# Mutational analysis of a nanobody designed against a DUF2007 protein

The starting design was a nanobody (VHH) modelled against the strands and an adjacent helical surface of a DUF2007 domain-containing protein from Bacteroidota.

Target sequence: MKDWVCIYTSQKLQEAEMMKGLLSFNEINNVVVNKQDSAYMFGEFEIYVNRDDVVKAKFVLKTNNQRTKNQK

Starting nanobody: QVQLVESGGGLVQAGGSLRLSCAASERLGSNYGVGWFRQAPGKEREFVAAIRWSGGSTDYADSVKGRFTISRDNNKNTISLQMNSLKPEDTAVYYCAADEYVKRDSDENLYDHWGQGTQVTVSS

The two are predicted to dock like this:
Amino acid sequence: MKDWVCIYTSQKLQEAEMMKGLLSFNEINNVVVNKQDSAYMFGEFEIYVNRDDVVKAKFVLKTNNQRTKNQK
Amino acid sequence: QVQLVESGGGLVQAGGSLRLSCAASERLGSNYGVGWFRQAPGKEREFVAAIRWSGGSTDYADSVKGRFTISRDNNKNTISLQMNSLKPEDTAVYYCAADEYVKRDSDENLYDHWGQGTQVTVSS
Repeated sequence: MKDWVCIYTSQKLQEAEMMKGLLSFNEINNVVVNKQDSAYMFGEFEIYVNRDDVVKAKFVLKTNNQRTKNQK
Repeated sequence: QVQLVESGGGLVQAGGSLRLSCAASERLGSNYGVGWFRQAPGKEREFVAAIRWSGGSTDYADSVKGRFTISRDNNKNTISLQMNSLKPEDTAVYYCAADEYVKRDSDENLYDHWGQGTQVTVSS
């Protein structure tokens, strides 16, 4: 497996899956890893991208975050 | 813009301890990663330790494992580096770095925000 970088986390699977979809739509390979403790639901879902894609991924996530802030 | 300020550096005897702090000028969101890097004179800057702001997962350079501990203070916008069993080769300027989207990584080029550094000198 190529070197992977964690660029997003959420306690909610729905949020992680939405971000996975956003990255995939922009042709950025990504992996969602479930780090939650099954006993008490501690921890988070983590999203990893290839190191070569980190700059693009950060741009995609940053642009999406600006859109959600502007809708307030 | 996030601004980072390191503190806690100084002169210490070999075998001694120091605790560094990195204060952020504004509240860091849960997605931030924070790292410590160091640079000795005439050498390239190297990774020391990193922590993800939420959840607290950590990573360490092999040269400091078991001696250094990175931690966050939930009540303050600070990340600390406890340095025990210090050696002369730990002498360096220590930098705090942070990034909103890279959670904990040893690659200094992925971090957008950097402090000015604090000097640590370990005498033999």

Residues are numbered sequentially along each chain, not by an antibody scheme. All structures were predicted, and every outcome was computed from their interfaces rather than measured.

The nanobody's CDR3 supplied most of the contacts. Its Asp99 and Asp112 formed salt bridges with target Lys58, as did Asp105 and Asp107 with target Arg51. In the same loop, Tyr101, Val102 and Leu110 provided nonpolar packing, and Lys103 paired its backbone with that of target Cys6. Asn31 in CDR1 hydrogen-bonded to target Thr9, while Arg52 in CDR2 bridged to target Glu44 and Glu46.

## Step 1: Ser57Arg/Lys103Gln

Ser57Arg/Lys103Gln ranked level with the starting design, which was retained. In CDR2, Arg57 formed a salt bridge with target Glu46, where serine had lacked a stable partner. Gln103 kept the backbone hydrogen bond to target Cys6 but lost lysine's packing against Ile7 and Tyr8, and binder Asn31 gained a bond to the target's Ile7 backbone. Gains and losses may have cancelled.

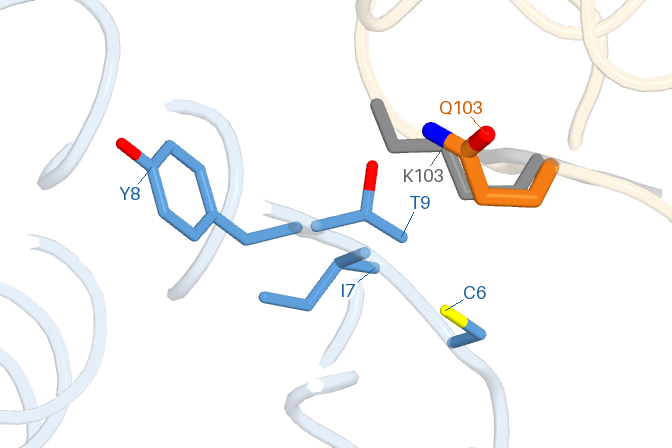
Lys103Gln beside target Cys6, Ile7, Tyr8 and Thr9, with the old side chain gray, the new one orange and target residues blue. These views use one predicted model apiece and draw its polar contacts as dashes; the discussion ignores those that don't recur across predictions.

## Step 2: Asp99Met/Glu100Pro/Tyr101Leu

The CDR3 mutations Asp99Met/Glu100Pro/Tyr101Leu ranked far worse than the start, and the variant could not be placed reliably. Asp99 had paired with target Lys58, Glu100 had grazed target Asn65, and Tyr101 had covered target Lys58, Leu61 and Lys62. Lost charge, a missing ring or proline's restriction of the backbone could each have contributed.

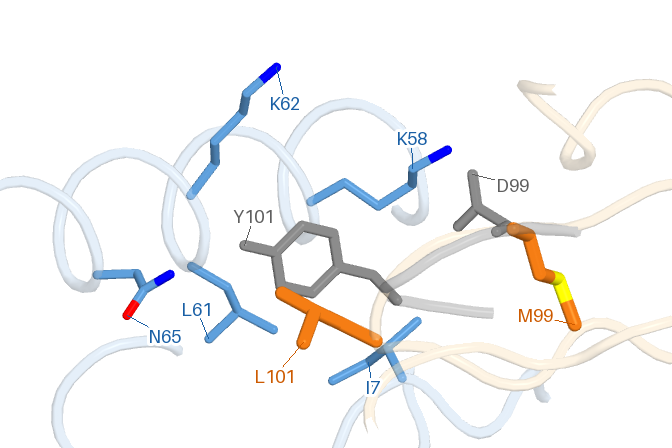
Tyr101Leu and Asp99Met laid onto the earlier pose, near target Lys58, Leu61 and Lys62.

## Step 3: Leu110Trp

Leu110Trp alone underperformed severely in silico. The CDR3 leucine had rested against target Val5 and Val54, its backbone hydrogen-bonded to target Lys58. With tryptophan, no dependable complex emerged, suggesting that this small aliphatic patch could not accommodate an indole ring.

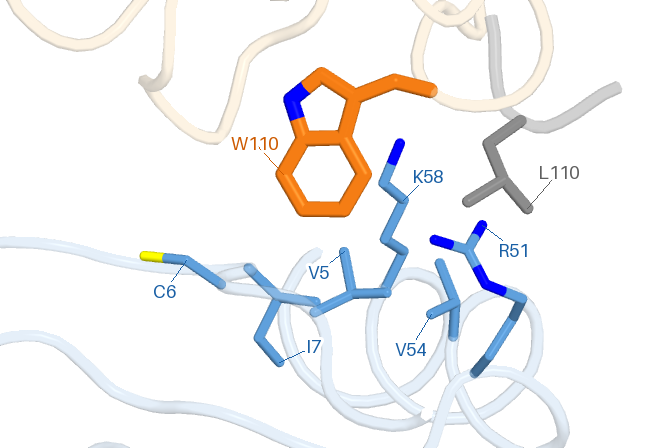
Leu110Trp among target Val5, Arg51, Val54 and Lys58.

## Step 4: Arg52Ser/Gly55Ser/Lys103Gln

With Arg52Ser/Gly55Ser/Lys103Gln, the modelled interaction became much stronger, and this variant became the best design so far. Shortening CDR2 residue 52 removed its contacts with target Thr9, Glu44 and Glu46. However, Ser55 now lay against target Glu44, where glycine had made no lasting contact, and binder Arg104 took up a salt bridge with target Glu46. Gln103 preserved the backbone pairing with target Cys6. Binder Asn31 exchanged its bond to the target's Thr9 side chain for one to the Ile7 backbone and packing on Tyr8.

Removing the long Arg52 may have let the loops settle better against the strands, although no single mutation was isolated.

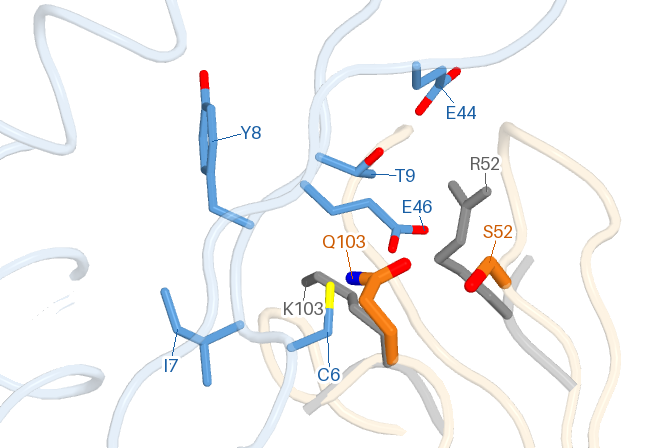
Lys103Gln and Arg52Ser with target Cys6 to Thr9, Glu44 and Glu46.

## Step 5: Asp99Asn

Asp99Asn ranked worse than the step 4 design. The salt bridge from this CDR3 position to target Lys58 dwindled to a marginal contact. Elsewhere, binder Tyr101 gained a hydrogen bond to the target's Leu61 backbone, but Asn31 lost its bond to target Ile7 and Asp105 its packing on target Val5. Since asparagine is nearly the same size as aspartate, the negative charge appeared to be what mattered.

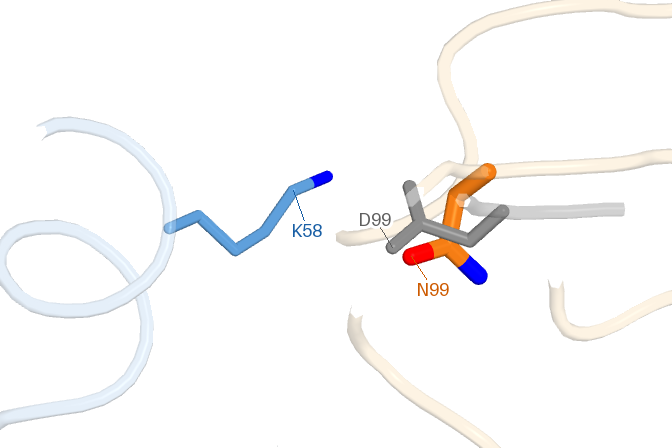
Asp99Asn next to target Lys58.

## Step 6: Tyr101Arg/Asp105Tyr/Asp107Ser

The modelled interaction weakened sharply with Tyr101Arg/Asp105Tyr/Asp107Ser, leaving the binding mode unresolved. Both CDR3 carboxylates that had paired with target Arg51 were gone, and a cation replaced the ring that had lain against target Ile7, Lys58, Leu61 and Lys62. A more positive loop was probably a poor match for this basic surface.

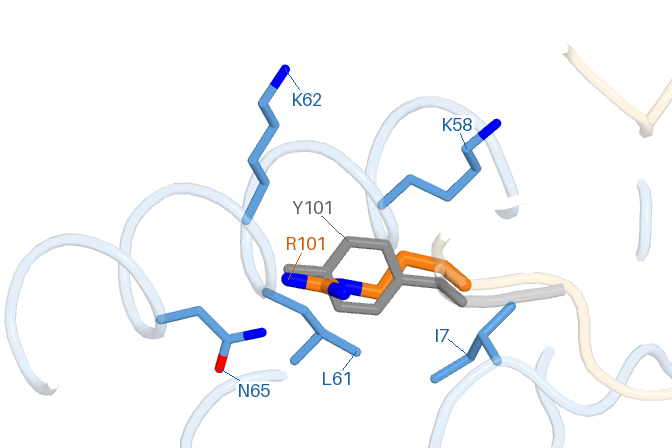
Tyr101Arg with target Ile7, Lys58, Leu61 and Lys62.

## Step 7: Asn31Ser/Ser55Leu/Tyr101Phe

Asn31Ser/Ser55Leu/Tyr101Phe ranked far below the best design so far. Ser31 still touched target Tyr8 but lacked asparagine's bonds to the target backbone. Leu55 added packing on target Thr9, while the neighbouring binder Ser54 switched its hydrogen bond from target Glu44 to Thr9. Phe101 stayed on the target helix and traded Ile7 for Tyr8. Leucine may have displaced the CDR2 tip, but these modest changes did not clearly explain so large a drop.

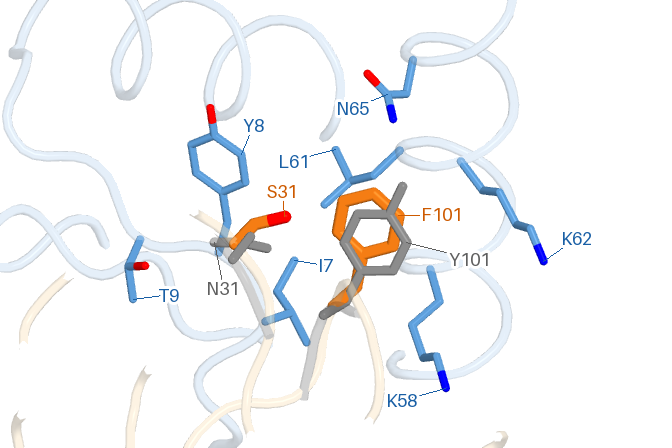
Tyr101Phe and Asn31Ser near target Ile7, Tyr8, Thr9, Leu61 and Lys62.

## Step 8: Val102Glu

The single mutation Val102Glu made the modelled interaction far weaker, and no credible placement was found. This CDR3 valine had only brushed target Val5, Cys6, Ile7, Val54 and Lys58. Those surroundings are largely nonpolar, so a longer, charged side chain probably faced crowding and a cost for shedding water. Light contact did not mean the position was free to vary.

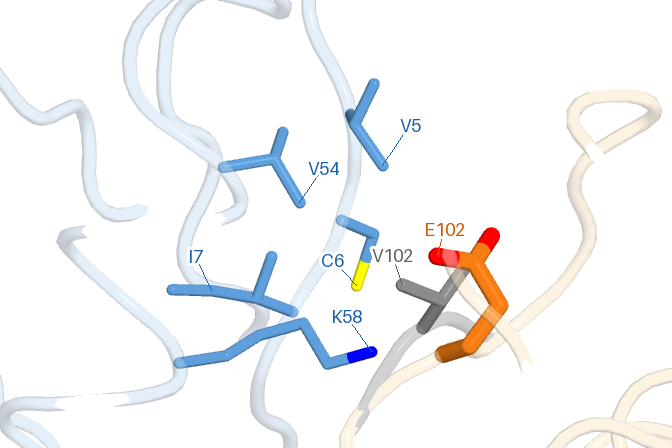
Val102Glu among target Val5, Cys6, Ile7, Val54 and Lys58.

## Step 9: Ser30Ala/Ser54Gly/Arg104Phe

In silico, Ser30Ala/Ser54Gly/Arg104Phe underperformed the step 4 design. Binder residue 30 remained at the fringe of target Thr9, and Gly54 lost serine's hydrogen bond to target Glu44. Phe104 packed against target Cys6 in place of arginine's salt bridge to Glu46, and binder Tyr101 slipped off target Lys58. The new packing apparently did not repay the lost polar contacts, even with a like charge removed from beside target Lys35.

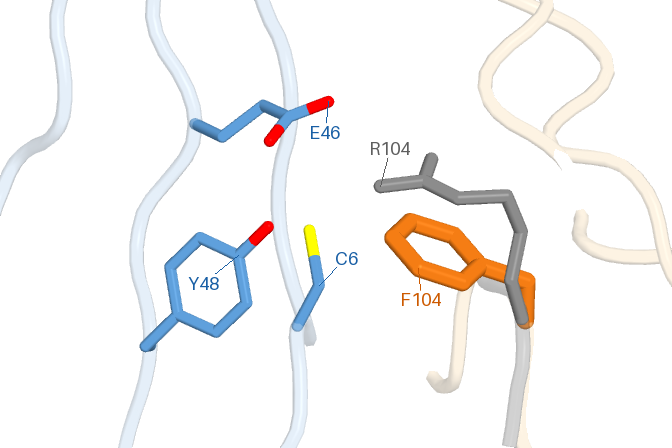
Arg104Phe beside target Cys6, Glu46 and Tyr48.

## Step 10: Ser55Ala/Asp99Tyr/Val102Ala

Ser55Ala/Asp99Tyr/Val102Ala ranked much worse, with an uncertain position on the target. Tyr99 removed the charge that had paired with target Lys58, a loss already unfavorable in step 5. The alanines trimmed side chains lying near target Glu44 and the nonpolar patch around Val5, which may have compounded it.

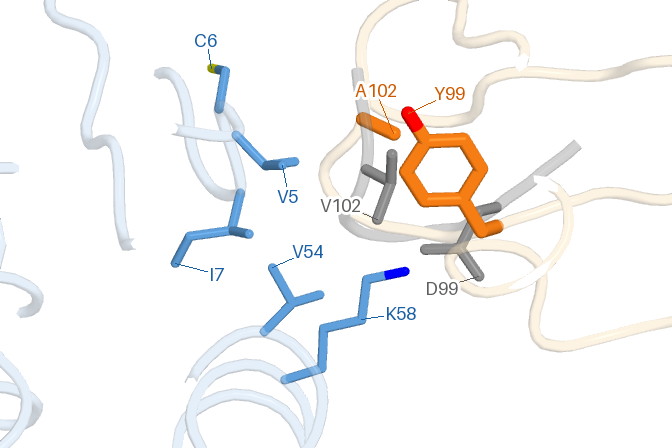
Val102Ala and Asp99Tyr with target Val5, Ile7, Val54 and Lys58.

## Step 11: Asp105Thr/Leu110Ala

A large fall in ranking followed Asp105Thr/Leu110Ala, and the complex could not be modelled with confidence. In CDR3, Asp105 had bridged to target Arg51, Leu110 had covered target Val54, and both had touched target Val5. Together with step 3, this suggested a need for a medium-sized side chain at 110, although the lost charge could also have been responsible.

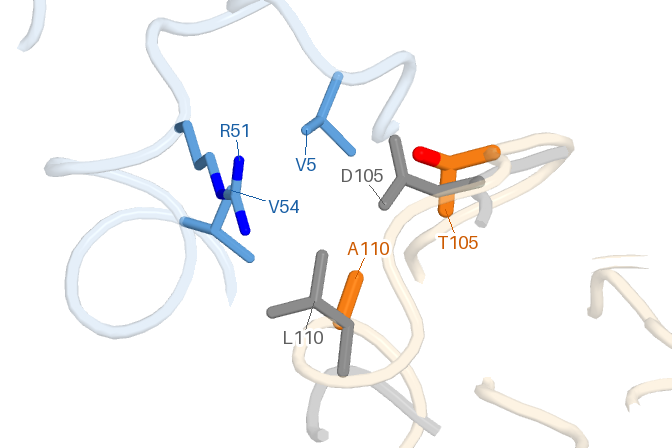
Leu110Ala and Asp105Thr near target Val5, Arg51 and Val54.

## Step 12: Ser54Leu/Gln103Lys/Arg104Glu

Ser54Leu/Gln103Lys/Arg104Glu greatly weakened the modelled interaction and gave no reliable pose. Lys103 restored a residue that had paired with target Cys6 at the start. More plausible causes were Glu104, which put an acid where arginine had bridged to target Glu46, and Leu54, which lacked the hydroxyl that had bonded to target Glu44.

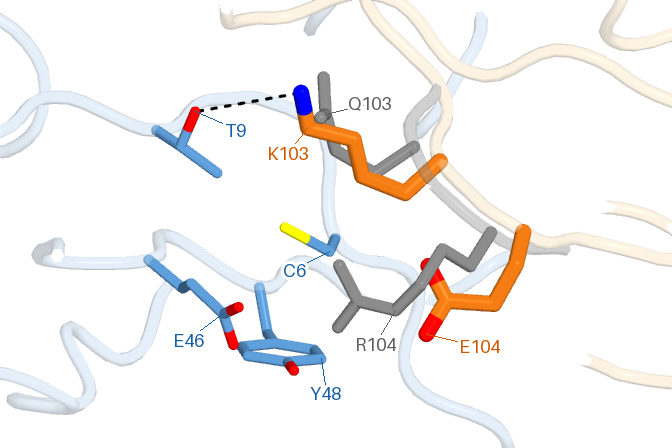
Gln103Lys and Arg104Glu with target Cys6, Thr9, Glu46 and Tyr48.

## Step 13: Asn31Asp/Ser54Met/Val102Ala

Asn31Asp/Ser54Met/Val102Ala underperformed by a wide margin in silico, and its contacts could not be assigned. Asn31 had bonded to the target backbone at Ile7 and Thr9, and Ser54 to target Glu44. A charge beside that backbone, a bulkier CDR2 tip and a smaller residue at 102 were all possible causes.

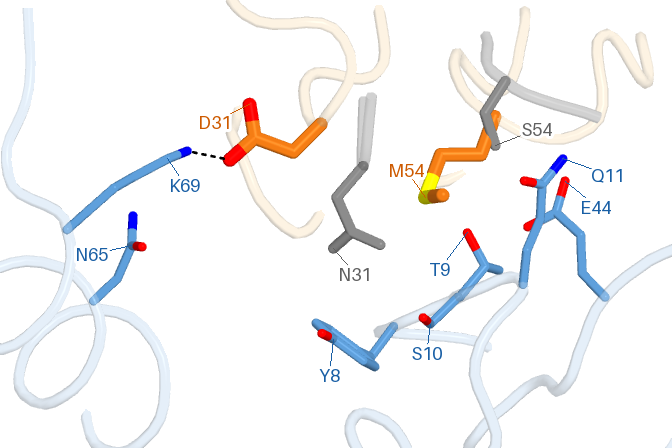
Asn31Asp and Ser54Met near target Tyr8, Thr9, Glu44 and Asn65.

## Step 14: Ser57Arg

Added alone to the step 4 design, Ser57Arg ranked better and was carried forward. Where serine had made no consistent contact, arginine reached from CDR2 to form a salt bridge with target Glu46. It also lay along target Lys35 and hydrogen-bonded to its backbone, despite their like charges. The same mutation had brought no net gain in step 1, perhaps because binder Arg52 then already engaged target Glu46.

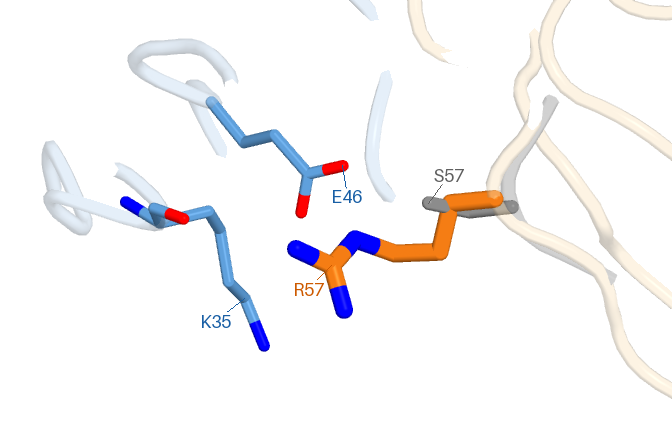
Ser57Arg beside target Lys35 and Glu46.

## Step 15: Ser55Leu/Asp99Gln/Asp105Tyr

Against the step 14 design, Ser55Leu/Asp99Gln/Asp105Tyr ranked far worse and yielded no trustworthy complex. The CDR3 mutations removed acidic partners of target Lys58 and Arg51, while Leu55 put nonpolar bulk where serine had met target Glu44. The result was consistent with a need for acids facing the target helix.

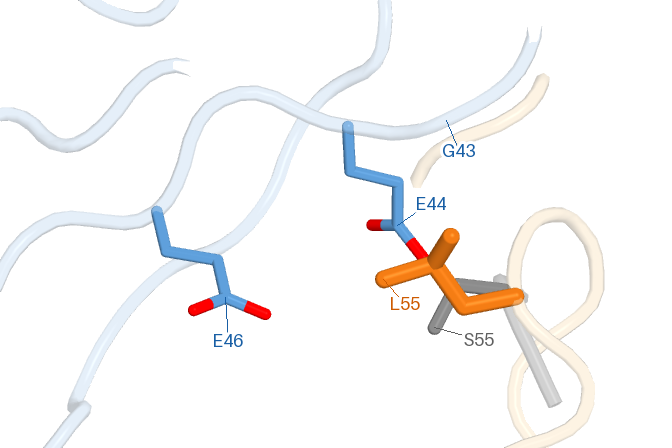
Ser55Leu near target Gly43, Glu44 and Glu46.

## Step 16: Ser55Gly/Arg104Phe

The modelled interaction became weaker with Ser55Gly/Arg104Phe. Gly55 lost contact with target Glu44, and Phe104 exchanged the salt bridge to target Glu46 for packing on Cys6 and Tyr48. Binder Val102 and Gln103 gained contacts with target Val5 and Thr9, respectively, but Arg57 no longer lay along target Lys35. As in step 9, an aromatic ring seemed an inadequate substitute for the charge pair, though it was never tested alone.

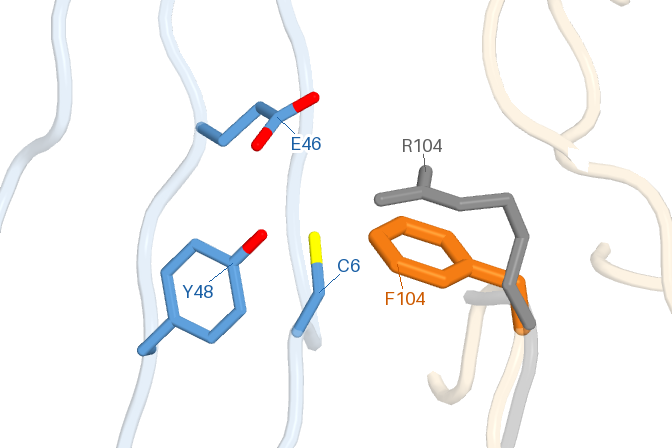
Arg104Phe with target Cys6, Glu46 and Tyr48.

## Step 17: Asn31Thr/Tyr101Phe

Asn31Thr/Tyr101Phe outperformed the step 14 design in silico and was kept. Thr31 gave up the hydrogen bonds to the target backbone but remained against target Tyr8. Phe101 retained target Leu61 and Lys62, left Ile7 and Lys58, and also met Tyr8. These less polar side chains may have suited the surface around that ring, although their effects were not separated. In hindsight, neither Phe101 nor the loss of Asn31's bonds seemed sufficient to explain step 7.

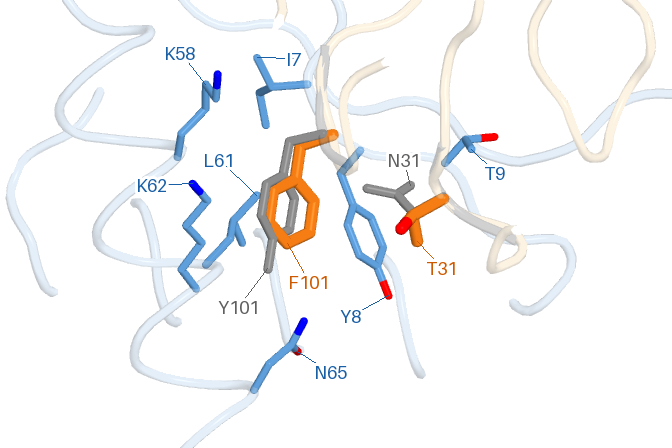
Tyr101Phe and Asn31Thr around target Ile7, Tyr8, Thr9, Leu61 and Lys62.

## The resulting design and the target's preferences

The best design overall carried Asn31Thr/Arg52Ser/Gly55Ser/Ser57Arg/Tyr101Phe/Lys103Gln, from steps 4, 14 and 17. It ranked far better than the start, and its interface was predicted with confidence.

Final nanobody: QVQLVESGGGLVQAGGSLRLSCAASERLGSTYGVGWFRQAPGKEREFVAAISWSSGRTDYADSVKGRFTISRDNNKNTISLQMNSLKPEDTAVYYCAADEFVQRDSDENLYDHWGQGTQVTVSS

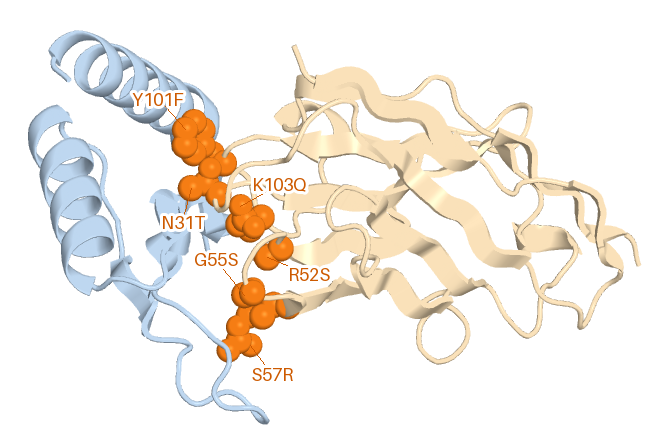
The whole final complex, with the target pale blue, the binder pale orange and side chains that differ from the start as orange spheres.

The predictions favor an acidic CDR3 against the target's basic helical face: Asp99 and Asp112 for target Lys58, and Asp105 and Asp107 for target Arg51. They also favor closely fitted nonpolar residues, with Leu110 on target Val54, Val102 against target Lys58, and Phe101 on target Tyr8, Leu61 and Lys62. Binder Thr31 shares the Tyr8 surface, and the backbone of Gln103 pairs with target Cys6.

Near target Glu44 and Glu46, the preferred charge reverses. Here the predictions favor binder Arg104 for the salt bridge to target Glu46, small serines at 52, 54 and 55, and Arg57, which in the final model contacted target Lys35 rather than Glu46.

Single mutations argue against neutralizing binder Asp99, placing glutamate at 102 or enlarging Leu110 to tryptophan. With less certainty, combined mutations argue against removing the acids at 105 and 107, replacing Arg104 or adding bulky nonpolar side chains at 54 and 55.